# Changing a nanobody against a Bacillota SGNH esterase

The surface this nanobody covers mixes exposed hydrophobic side chains with acidic ones, spread over loops and short helical stretches. It belongs to an SGNH hydrolase-type esterase domain-containing protein from Bacillota, and the sequence shown may be just one domain.

Target: MKNVMIFGDSNTWGWDPSNDLVEVIKRWPDEVRWAGILQTELGDDFKVIPEGLNGRTTVWDDPIEEYRCGKDQIIPLLDTHAPLDLVIIMIGTNDLKCRYTVTAQDIANGASIVLDKTLAQVGAFGPNGPKVLLIAPPPLGPIEDGIFKFMFEGNREKSVQMAKFYQGVAESRGVPFFDASTVAKVSDIDGLHLGVDGHAALGKAVAAEVKKILG

Starting nanobody: QVQLVESGGGLVQPGGSLRLSCAASGFILELFRMGWFRQDPGKEREFVAALRGSGKSAAYADSVKGRFTISRDNAKNTLYLQMNNPKPEDTAVYYCARPDPFFYLASRRARLYWGQGTQVTVSS

The predicted pose of the binder on its target:
């Protein structure tokens, strides 16, 4: 049994893009979420452990929602789920919120802190040592209205720039990299969250990457 | 102060028509995806129609497609629901709704701003 933890945000949690005009927050069923698709594609020799948190940032404290800072959460989660064979990191989309006022390079440097803390937590991994896959999250689509319009205003171009910086972070640490935008696009409904097709495409593509890393 | 005031409800015959209005104040209506919902006594509110802030696209519940039309007048800051060919099952309190731009999971605040509603009764 190989244990694979996914450290993610609302796209890993399974936020339904239609949520900006509903009374009750909807969450995609487990089998629809890309972490659930990944589990299905890998089969019973793997255990996928999804750790998505709505609003999770790389390194920024959110003074409004609180408890969203990824670097403060990664070590407890690694220890909770030990032993791990692979950690997949896909965070950074929430760093694009206007209240943080950071560049794409700042976001990638934030991801590098989470990555470095993960690699340094040797005791959370099995005898083959730390293994991490860094994923650049899908960029924003157009967000023309709804509750996220002002929250992410003007940051679509910055979101496109993130993948190049994430690739540099992964290369400098010698870890595998995957650009989610090569297979998945966020839903046109809110320009932020994956729909059913994006979840399926991402889960399938990441399954191929996990098999390369873990055999 | 954000206010949404629905009006235009009342008694209507099947096959007739009725126009609901939602007067908005305290915000610029065209900056938000606005919606209409309805509620039967003892049931949850259900989605009826939504209009994007751009005004370029609308979504409708299957039960009202082809009969109801959502629109707005930006100069009057007012959202409309044109109800053509209403049926007895369309009887409900109709609410307009705007997303709460300050909604965050940690805030525990309501996710939508609602008006007080307007009663529509379609005679059987």
């Amino acid at each position: 049994m190989k244990n694979v933890m996914i450290f993610g945000d609302s796209n890993t949690w399974g936020w339904d893009p239609s949520n900006d005009l509903v009374e009750v927050i909807k969450r995609w069923p487990d089998e629809v979420r890309w972490a659930g698709i990944l589990q299905t594609e890998l089969g019973d020799d793997f255990k996928v452990i999804p750790e998505g948190l709505n609003g999770r940032t790389t390194v920024w404290d959110d003074p409004i929602e609180e408890y969203r800072c990824g670097k403060d959460q990664i070590i407890p989660l690694l220890d909770t789920h030990a032993p791990l064979d692979l950690v997949i990191i896909m965070i950074g989309t929430n760093d694009l919120k206007c209240r943080y006022t950071v560049t794409a390079q700042d976001i990638a440097n934030g991801a590098s802190i989470v990555l470095d803390k993960t690699l340094a937590q040797v005791g959370a991994f099995g005898p083959n040592g730390p293994k991490v896959l860094l994923i650049a999250p899908p960029p924003l689509g157009p967000i023309e209205d709804g509750i996220f319009k002002f929250m992410f205003e003007g940051n679509r171009e910055k979101s496109v720039q993130m993948a190049k910086f994430y690739q540099g972070v992964a290369e400098s640490r010698g870890v595998p990299f995957f650009d989610a935008s090569t297979v998945a696009k966020v839903s046109d409904i809110d320009g932020l969250h994956l729909g059913v097709d994006g979840h399926a495409a991402l889960g399938k593509a990441v399954a191929a990457e996990v098999k390369k890393i873990l055999g | 102060q954000v206010q949404l005031v629905e009006s235009g409800g009342g008694l209507v015959q099947p096959g007739g028509s009725l126009r609901l209005s939602c007067a908005a104040s305290g915000f610029i209506l065209e900056l938000f995806r606005m919606g209409w919902f309805r509620q039967d006594p003892g049931k949850e509110r259900e989605f009826v129609a939504a209009l994007r802030g751009s005004g370029k696209s609308a979504a409708y519940a299957d039960s009202v497609k082809g009969r109801f039309t959502i629109s707005r007048d930006n100069a009057k800051n007012t959202l409309y629901l044109q109800m053509n060919n209403p049926k007895p099952e369309d009887t409900a309190v109709y609410y307009c709704a705007r997303p709460d731009p300050f909604f965050y999971l940690a805030s525990r605040r309501a996710r939508l701003y609602w008006g007080q509603g307007t009663q529509v009764t379609v005679s059987s």

Structures and binding changes alike come from computational predictions, not measurements. Numbering runs sequentially along each chain rather than following an antibody scheme. Each mutant is compared with the parent sequence, meaning the best design so far, and every change is in the binder.

## R33Y+A50R+P99Y+F103M

Arg33 in CDR1 forms a salt bridge with the target's Asp20 and lies against Leu21 and Asp145. Target Leu21 also meets Pro99 in CDR3 and, faintly, Ala50 in CDR2, while Phe103 rests on target Ile25.

The mutant is expected to be a weaker binder, and it has no reliable docked structure. Putting larger side chains around Leu21 may crowd it.

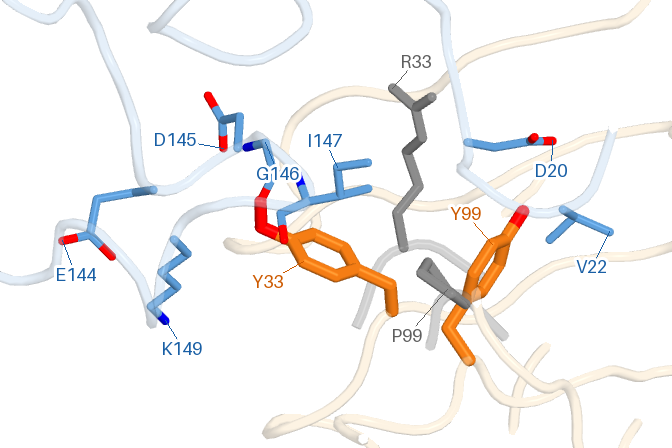
R33Y and P99Y near target Asp20, Asp145 and Ile147, with old side chains gray, new ones orange and target residues blue. Each close-up shows one of several predicted models, with close polar atoms joined by dashes; the text follows the consensus of the predictions, so the two can differ.

## R33Y+S54R+Y104I+R111D

Arg33 is again replaced by tyrosine. Ser54 in CDR2 grazes the target's Glu144; in CDR3, Tyr104 leans on target Glu65 and Arg111 has no stable partner.

These changes are predicted to be harmful, leaving the binding position uncertain. R33Y is shared with the previous mutant, but losing the Tyr104 ring could matter as much.

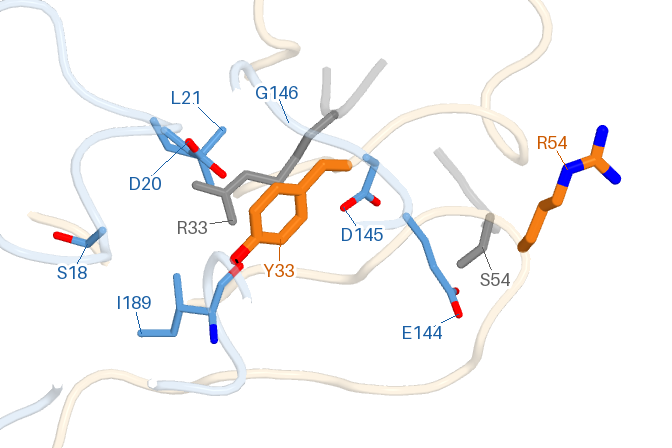
R33Y and S54R near target Asp20, Glu144 and Asp145.

## L31A+R52K+A106Y+L112Y

Arg52 in CDR2 pairs with the target's Asp145 and hydrogen-bonds to the Ile189 backbone. Leu31 in CDR1 skims target Asp145, Lys149 and Phe150. In CDR3, Ala106 brushes target Glu65 and Leu112 covers Leu21 and Val22.

A weaker binder is expected, with no trustworthy complex. Lysine keeps the charge but may not reproduce arginine's hydrogen bonds, and the tyrosines could be too bulky.

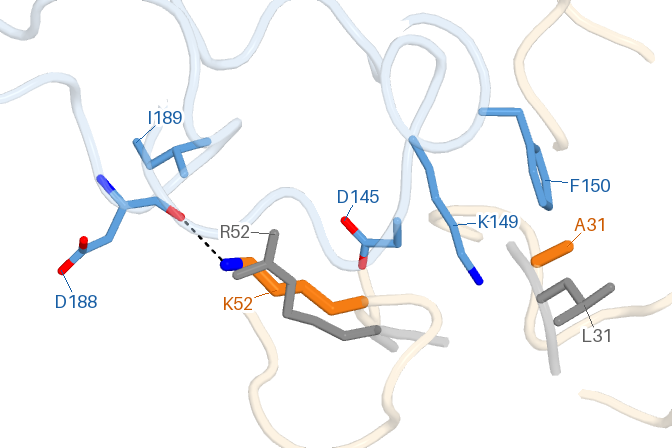
R52K and L31A near target Asp145, Lys149 and Ile189.

## R33P+R52S+L105S+R111E

This mutant replaces the arginines that reach the target's Asp20 and Asp145, along with the unengaged Arg111. It also replaces Leu105, which sits against target Trp15.

The set is predicted to be harmful and does not dock convincingly. Proline removes a backbone NH and may distort CDR1, while the overall shift toward negative charge could suit this acidic surface poorly.

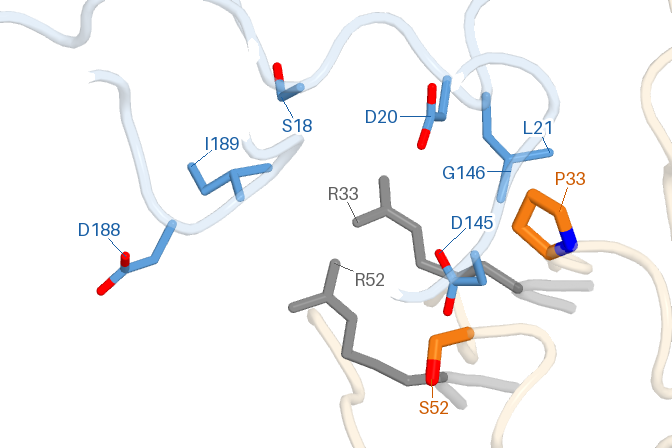
R33P and R52S near target Asp20, Asp145 and Ile189.

## G35W+A50W+R52K+R111H

Gly35 and Ala50 lie at the edge of the target's Leu21. Their replacements come with changes to Arg52, the partner of target Asp145, and the free Arg111.

This too is expected to be a weaker binder, without a dependable pose. Tryptophan at such small positions probably takes up room that Leu21 needs.

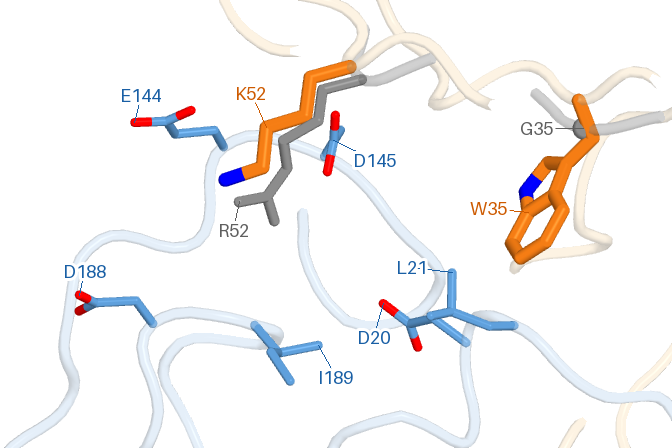
R52K and G35W near target Leu21, Asp145 and Ile189.

## R52K+D100V+R111Q+L112N

Besides Arg52 at the target's Asp145 and the free Arg111, this changes CDR3's Asp100, which just reaches target Ile147, and Leu112, which covers Leu21 and Val22.

The prediction is that the combination is harmful, and its placement is unresolved. Polar asparagine seems a poor cover for that greasy patch. R52K keeps appearing in weaker mutants, though never alone.

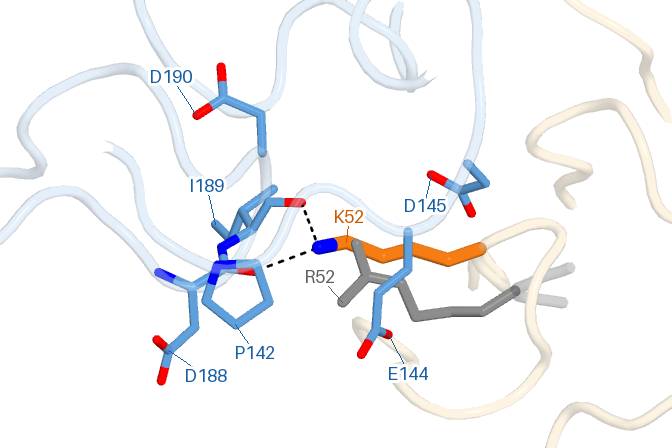
R52K near target Glu144, Asp145 and Ile189.

## L31D+F32Y+R52Y+L105S

Leu31 and Phe32 only graze the target's Asp145, with Leu31 also near Lys149 and Phe150. Arg52 holds target Asp145 and the Ile189 backbone, and Leu105 contacts Trp15.

The mutant is expected to be a much stronger binder and becomes the parent sequence.

Asp31 forms a salt bridge with the target's Lys149, and Tyr52 lies against Asp188 and Ile189. Tyr32 stays marginal, and Ser105 only brushes target Trp15 and Glu65. Elsewhere, binder Ser54 gains a backbone hydrogen bond to target Asp145, and Lys56 pairs with Glu144. Better charge matching and ring packing plausibly outweigh the lost Arg52 salt bridge, but no change can be credited individually.

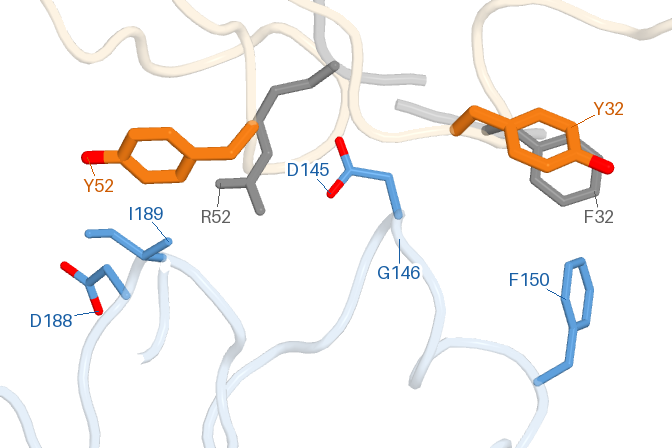
R52Y and F32Y near target Asp145, Gly146, Asp188 and Ile189.

## G35T+Y104R+S107F+L112I

In the new parent sequence, Tyr104 nestles among the target's Trp15, Ile25, Ile147 and Phe148, and Leu112 spans Leu21, Val22 and Glu23. Gly35 and Ser107 lightly touch target Leu21 and Arg68, respectively.

These changes are predicted to be very harmful, and no credible complex emerges. Placing a charge in Tyr104's hydrophobic surroundings is a likely cost.

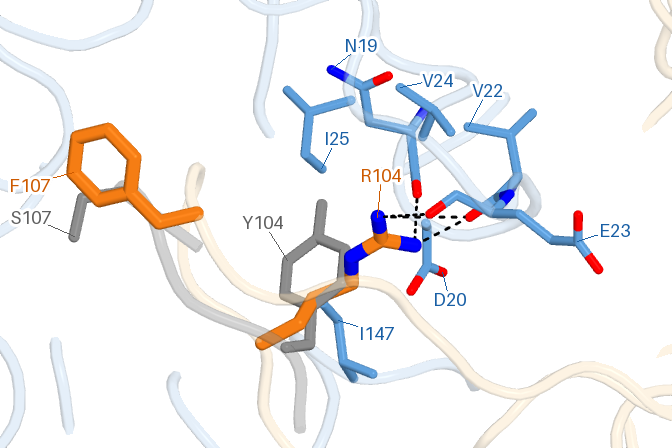
Y104R and S107F near target Val22, Ile25 and Ile147.

## S54R+P99Q+Y104V+S105R

Ser54 contacts the target's Glu144 and bonds through its backbone to Asp145. Pro99 rests on target Ile147 and Tyr104 fills the adjoining hydrophobic site, with Ser105 at its margin by Trp15.

Expect a much weaker binder, with no settled pose. Valine probably cannot fill the ring's space, and glutamine gives up proline's rigidity and nonpolar surface.

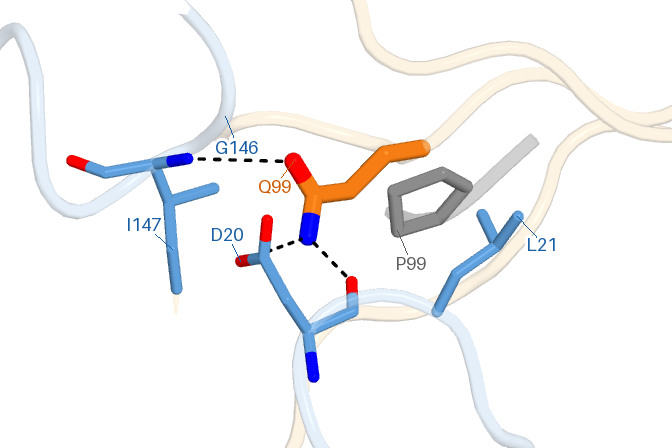
P99Q near target Leu21 and Ile147.

## D31F+Y52R+S105G+R111P

Asp31 pairs with the target's Lys149, and Tyr52 contacts Asp188 and Ile189. Ser105 and Arg111 make glancing contact with target Trp15 and Val22, respectively.

This set is predicted to be strongly harmful, and its docking is unreliable. Phenylalanine cannot keep the Lys149 salt bridge, and returning to Arg52 does not rescue the mutant. Glycine and proline may also reshape CDR3.

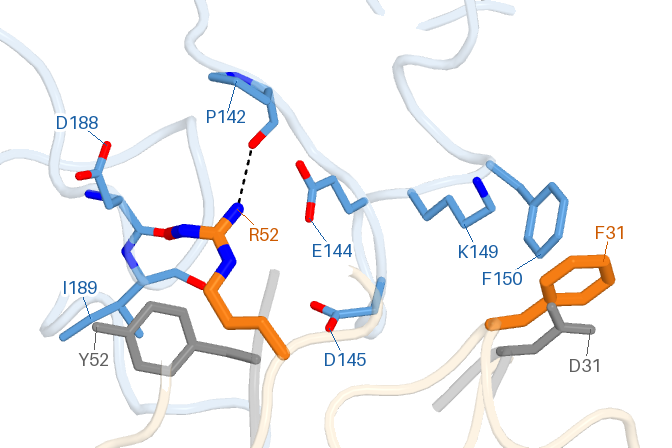
Y52R and D31F near target Asp145, Lys149 and Ile189.

## Y32N+G35A+Y52H+Y104W

Tyr32 skims the target's Asp145 and Gly146, and Gly35 borders Leu21. Tyr52 rests on target Asp188 and Ile189, and Tyr104 in the site lined by Trp15 and Phe148.

Although several changes look conservative, the mutant is expected to be a far weaker binder, lacking a clear binding mode. The aromatic sites may demand a particular ring size, or even alanine may crowd Leu21.

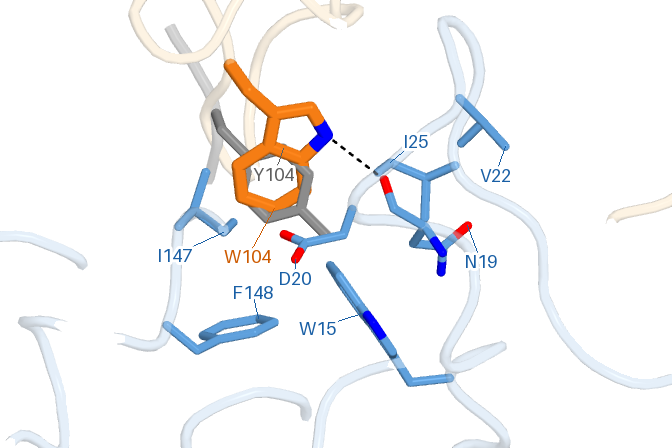
Y104W near target Trp15, Ile25, Ile147 and Phe148.

## L51E+P99N+Y104R+L112G

Leu51 in CDR2 scarcely reaches the target's Asp145. Pro99, Tyr104 and Leu112 supply hydrophobic contact with target Ile147, the Trp15 site and the Leu21–Glu23 stretch, respectively.

The changes are predicted to be very harmful.

Here a rearranged complex is modelled. Arg104 leaves the hydrophobic site to hydrogen-bond with the target's Ile64 backbone, Asn99 meets Asp20, Gly112 loses steady contact and Glu51 stays peripheral. Binder Lys56 also loses its salt bridge to target Glu144. New contacts, including binder Phe103 on target Ile147, apparently cannot replace the lost packing.

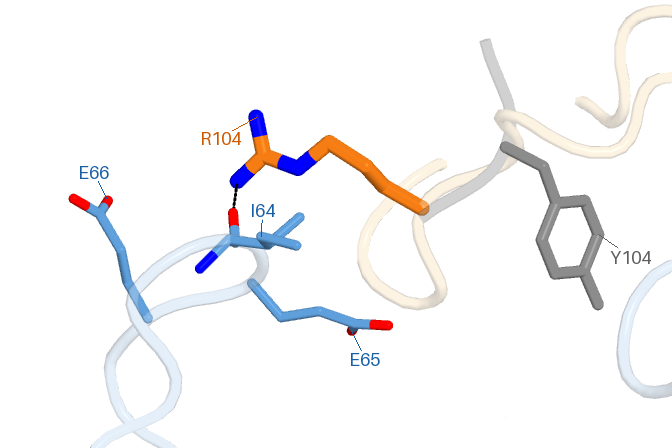
Y104R near target Ile64, Glu65 and Glu66, with the old binder laid onto the new pose.

## L29F+E30Y+R33G+M34L

All these positions are in CDR1. Arg33 now forms salt bridges with the target's Asp20 and Asp145, contacts Leu21 and bonds to the Ile189 backbone. Glu30 and Met34 brush target Asp145 and Leu21, respectively, while Leu29 has no steady contact.

The result is expected to be a stronger binder, and it is carried forward as the parent sequence.

Gly33 makes a backbone hydrogen bond to the target's Asp145, while Phe29, Tyr30 and Leu34 contribute little direct contact. Binder Asp31 gains a backbone bond to target Gly146 and packing on Phe150, and Tyr52 bonds to the Ser18 backbone. Glycine may let the loops settle closer in a way tyrosine or proline would not, and removing Glu30 may ease repulsion from target Asp145. Neither effect is isolated.

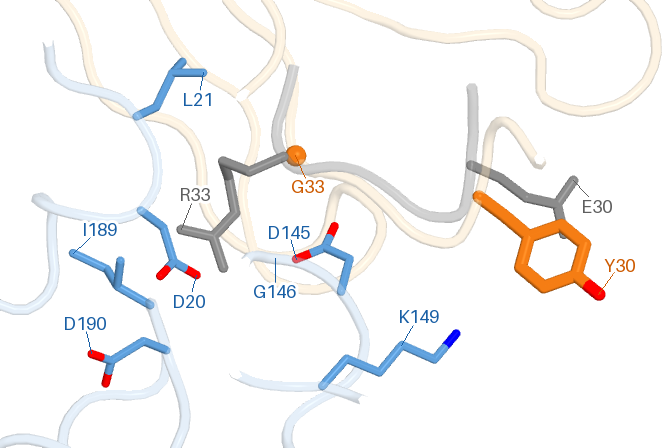
R33G and E30Y near target Asp20, Asp145 and Lys149.

## G53W+P101N+S105L+A106P

Gly53 bonds through its backbone to the target's Asp145. In CDR3, Pro101 sits on target Ile147, Ser105 grazes Trp15 and Glu65, and Ala106 makes backbone hydrogen bonds to Asn54 and Glu65.

A far weaker binder is expected, with no convincing pose. Tryptophan may not fit so close to Asp145, and proline cannot donate a backbone hydrogen bond.

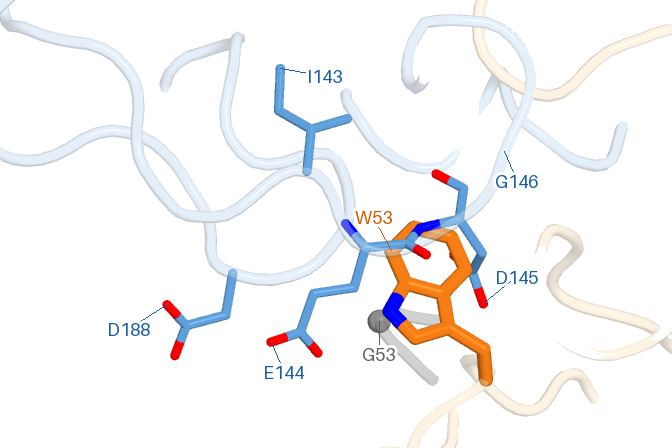
G53W near target Glu144, Asp145 and Gly146, with the mutant laid onto the parent's pose.

## D31F+P99L+S107A+R108E

Asp31 engages the target's Gly146, Lys149 and Phe150. Pro99 bridges target Leu21 and Ile147, Ser107 brushes Glu65, and Arg108 lies along Trp13 and Ile25.

Together these are predicted to be highly harmful, and the complex is poorly defined. Losing the Lys149 salt bridge is again a suspect, as is shortening the side chain at 108 and reversing its charge.

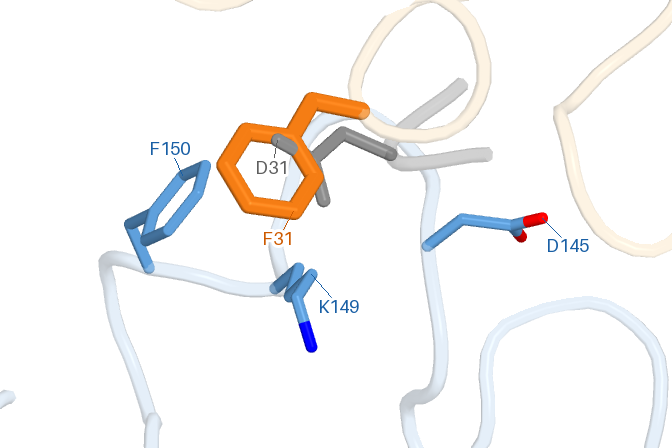
D31F near target Asp145, Lys149 and Phe150.

## G33S+G35S+A50L+R111K

Gly33 bonds to the target's Asp145 through its backbone. Gly35 and Ala50 border target Leu21, and Arg111 skims Val22.

This mutant is expected to be a much weaker binder and yields no dependable placement. Added bulk around Leu21 and Asp145 may prevent a close approach.

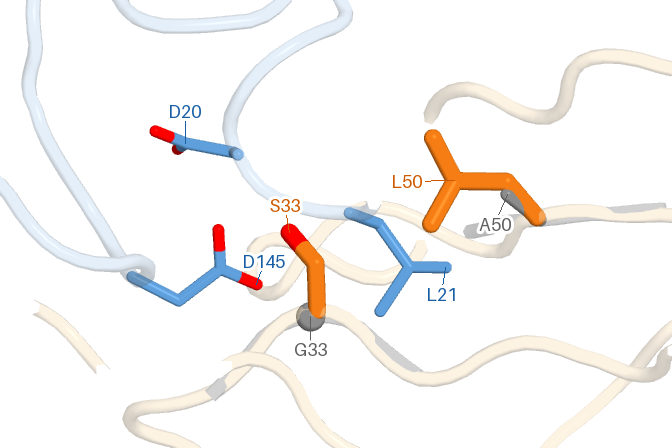
G33S and A50L near target Asp20, Leu21 and Asp145, with the mutant laid onto the parent's pose.

## What this target favors

The best design combines L31D+F32Y+R52Y+L105S with L29F+E30Y+R33G+M34L. It is expected to be a much stronger binder than the start, and its interface is predicted with confidence.

Final nanobody: QVQLVESGGGLVQPGGSLRLSCAASGFIFYDYGLGWFRQDPGKEREFVAALYGSGKSAAYADSVKGRFTISRDNAKNTLYLQMNNPKPEDTAVYYCARPDPFFYSASRRARLYWGQGTQVTVSS

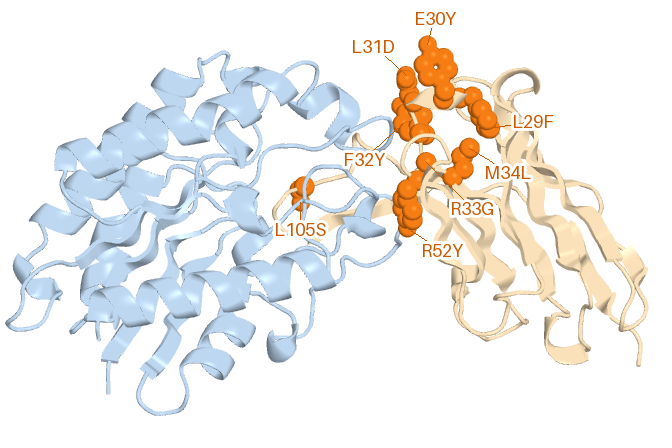
The whole final complex, with the target pale blue, the binder pale orange and side chains that differ from the start as orange spheres.

Because changes always come in groups, each positional preference is an inference. The predictions favor well-fitted hydrophobic packing: binder Tyr104 against the target's Trp15, Ile147, Phe148 and Met151, Pro99 and Pro101 on Ile147, Leu112 across Leu21 to Glu23, and Tyr52 between Leu21 and Ile189.

They also favor close backbone contact, with small binder residues Gly33, Gly53 and Ser54 bonding to target Asp145, and Ala106 to Asn54 and Glu65. The favored charge pairs are binder Asp31 with target Lys149, Lys56 with Glu144, and framework Arg45 with Glu23. The starting arginines at 33 and 52 appear replaceable in the right company.

The predictions argue against enlarging binder positions 35, 50 or 53, replacing the CDR3 prolines, exchanging Tyr104 or Leu112, or putting phenylalanine in place of Asp31.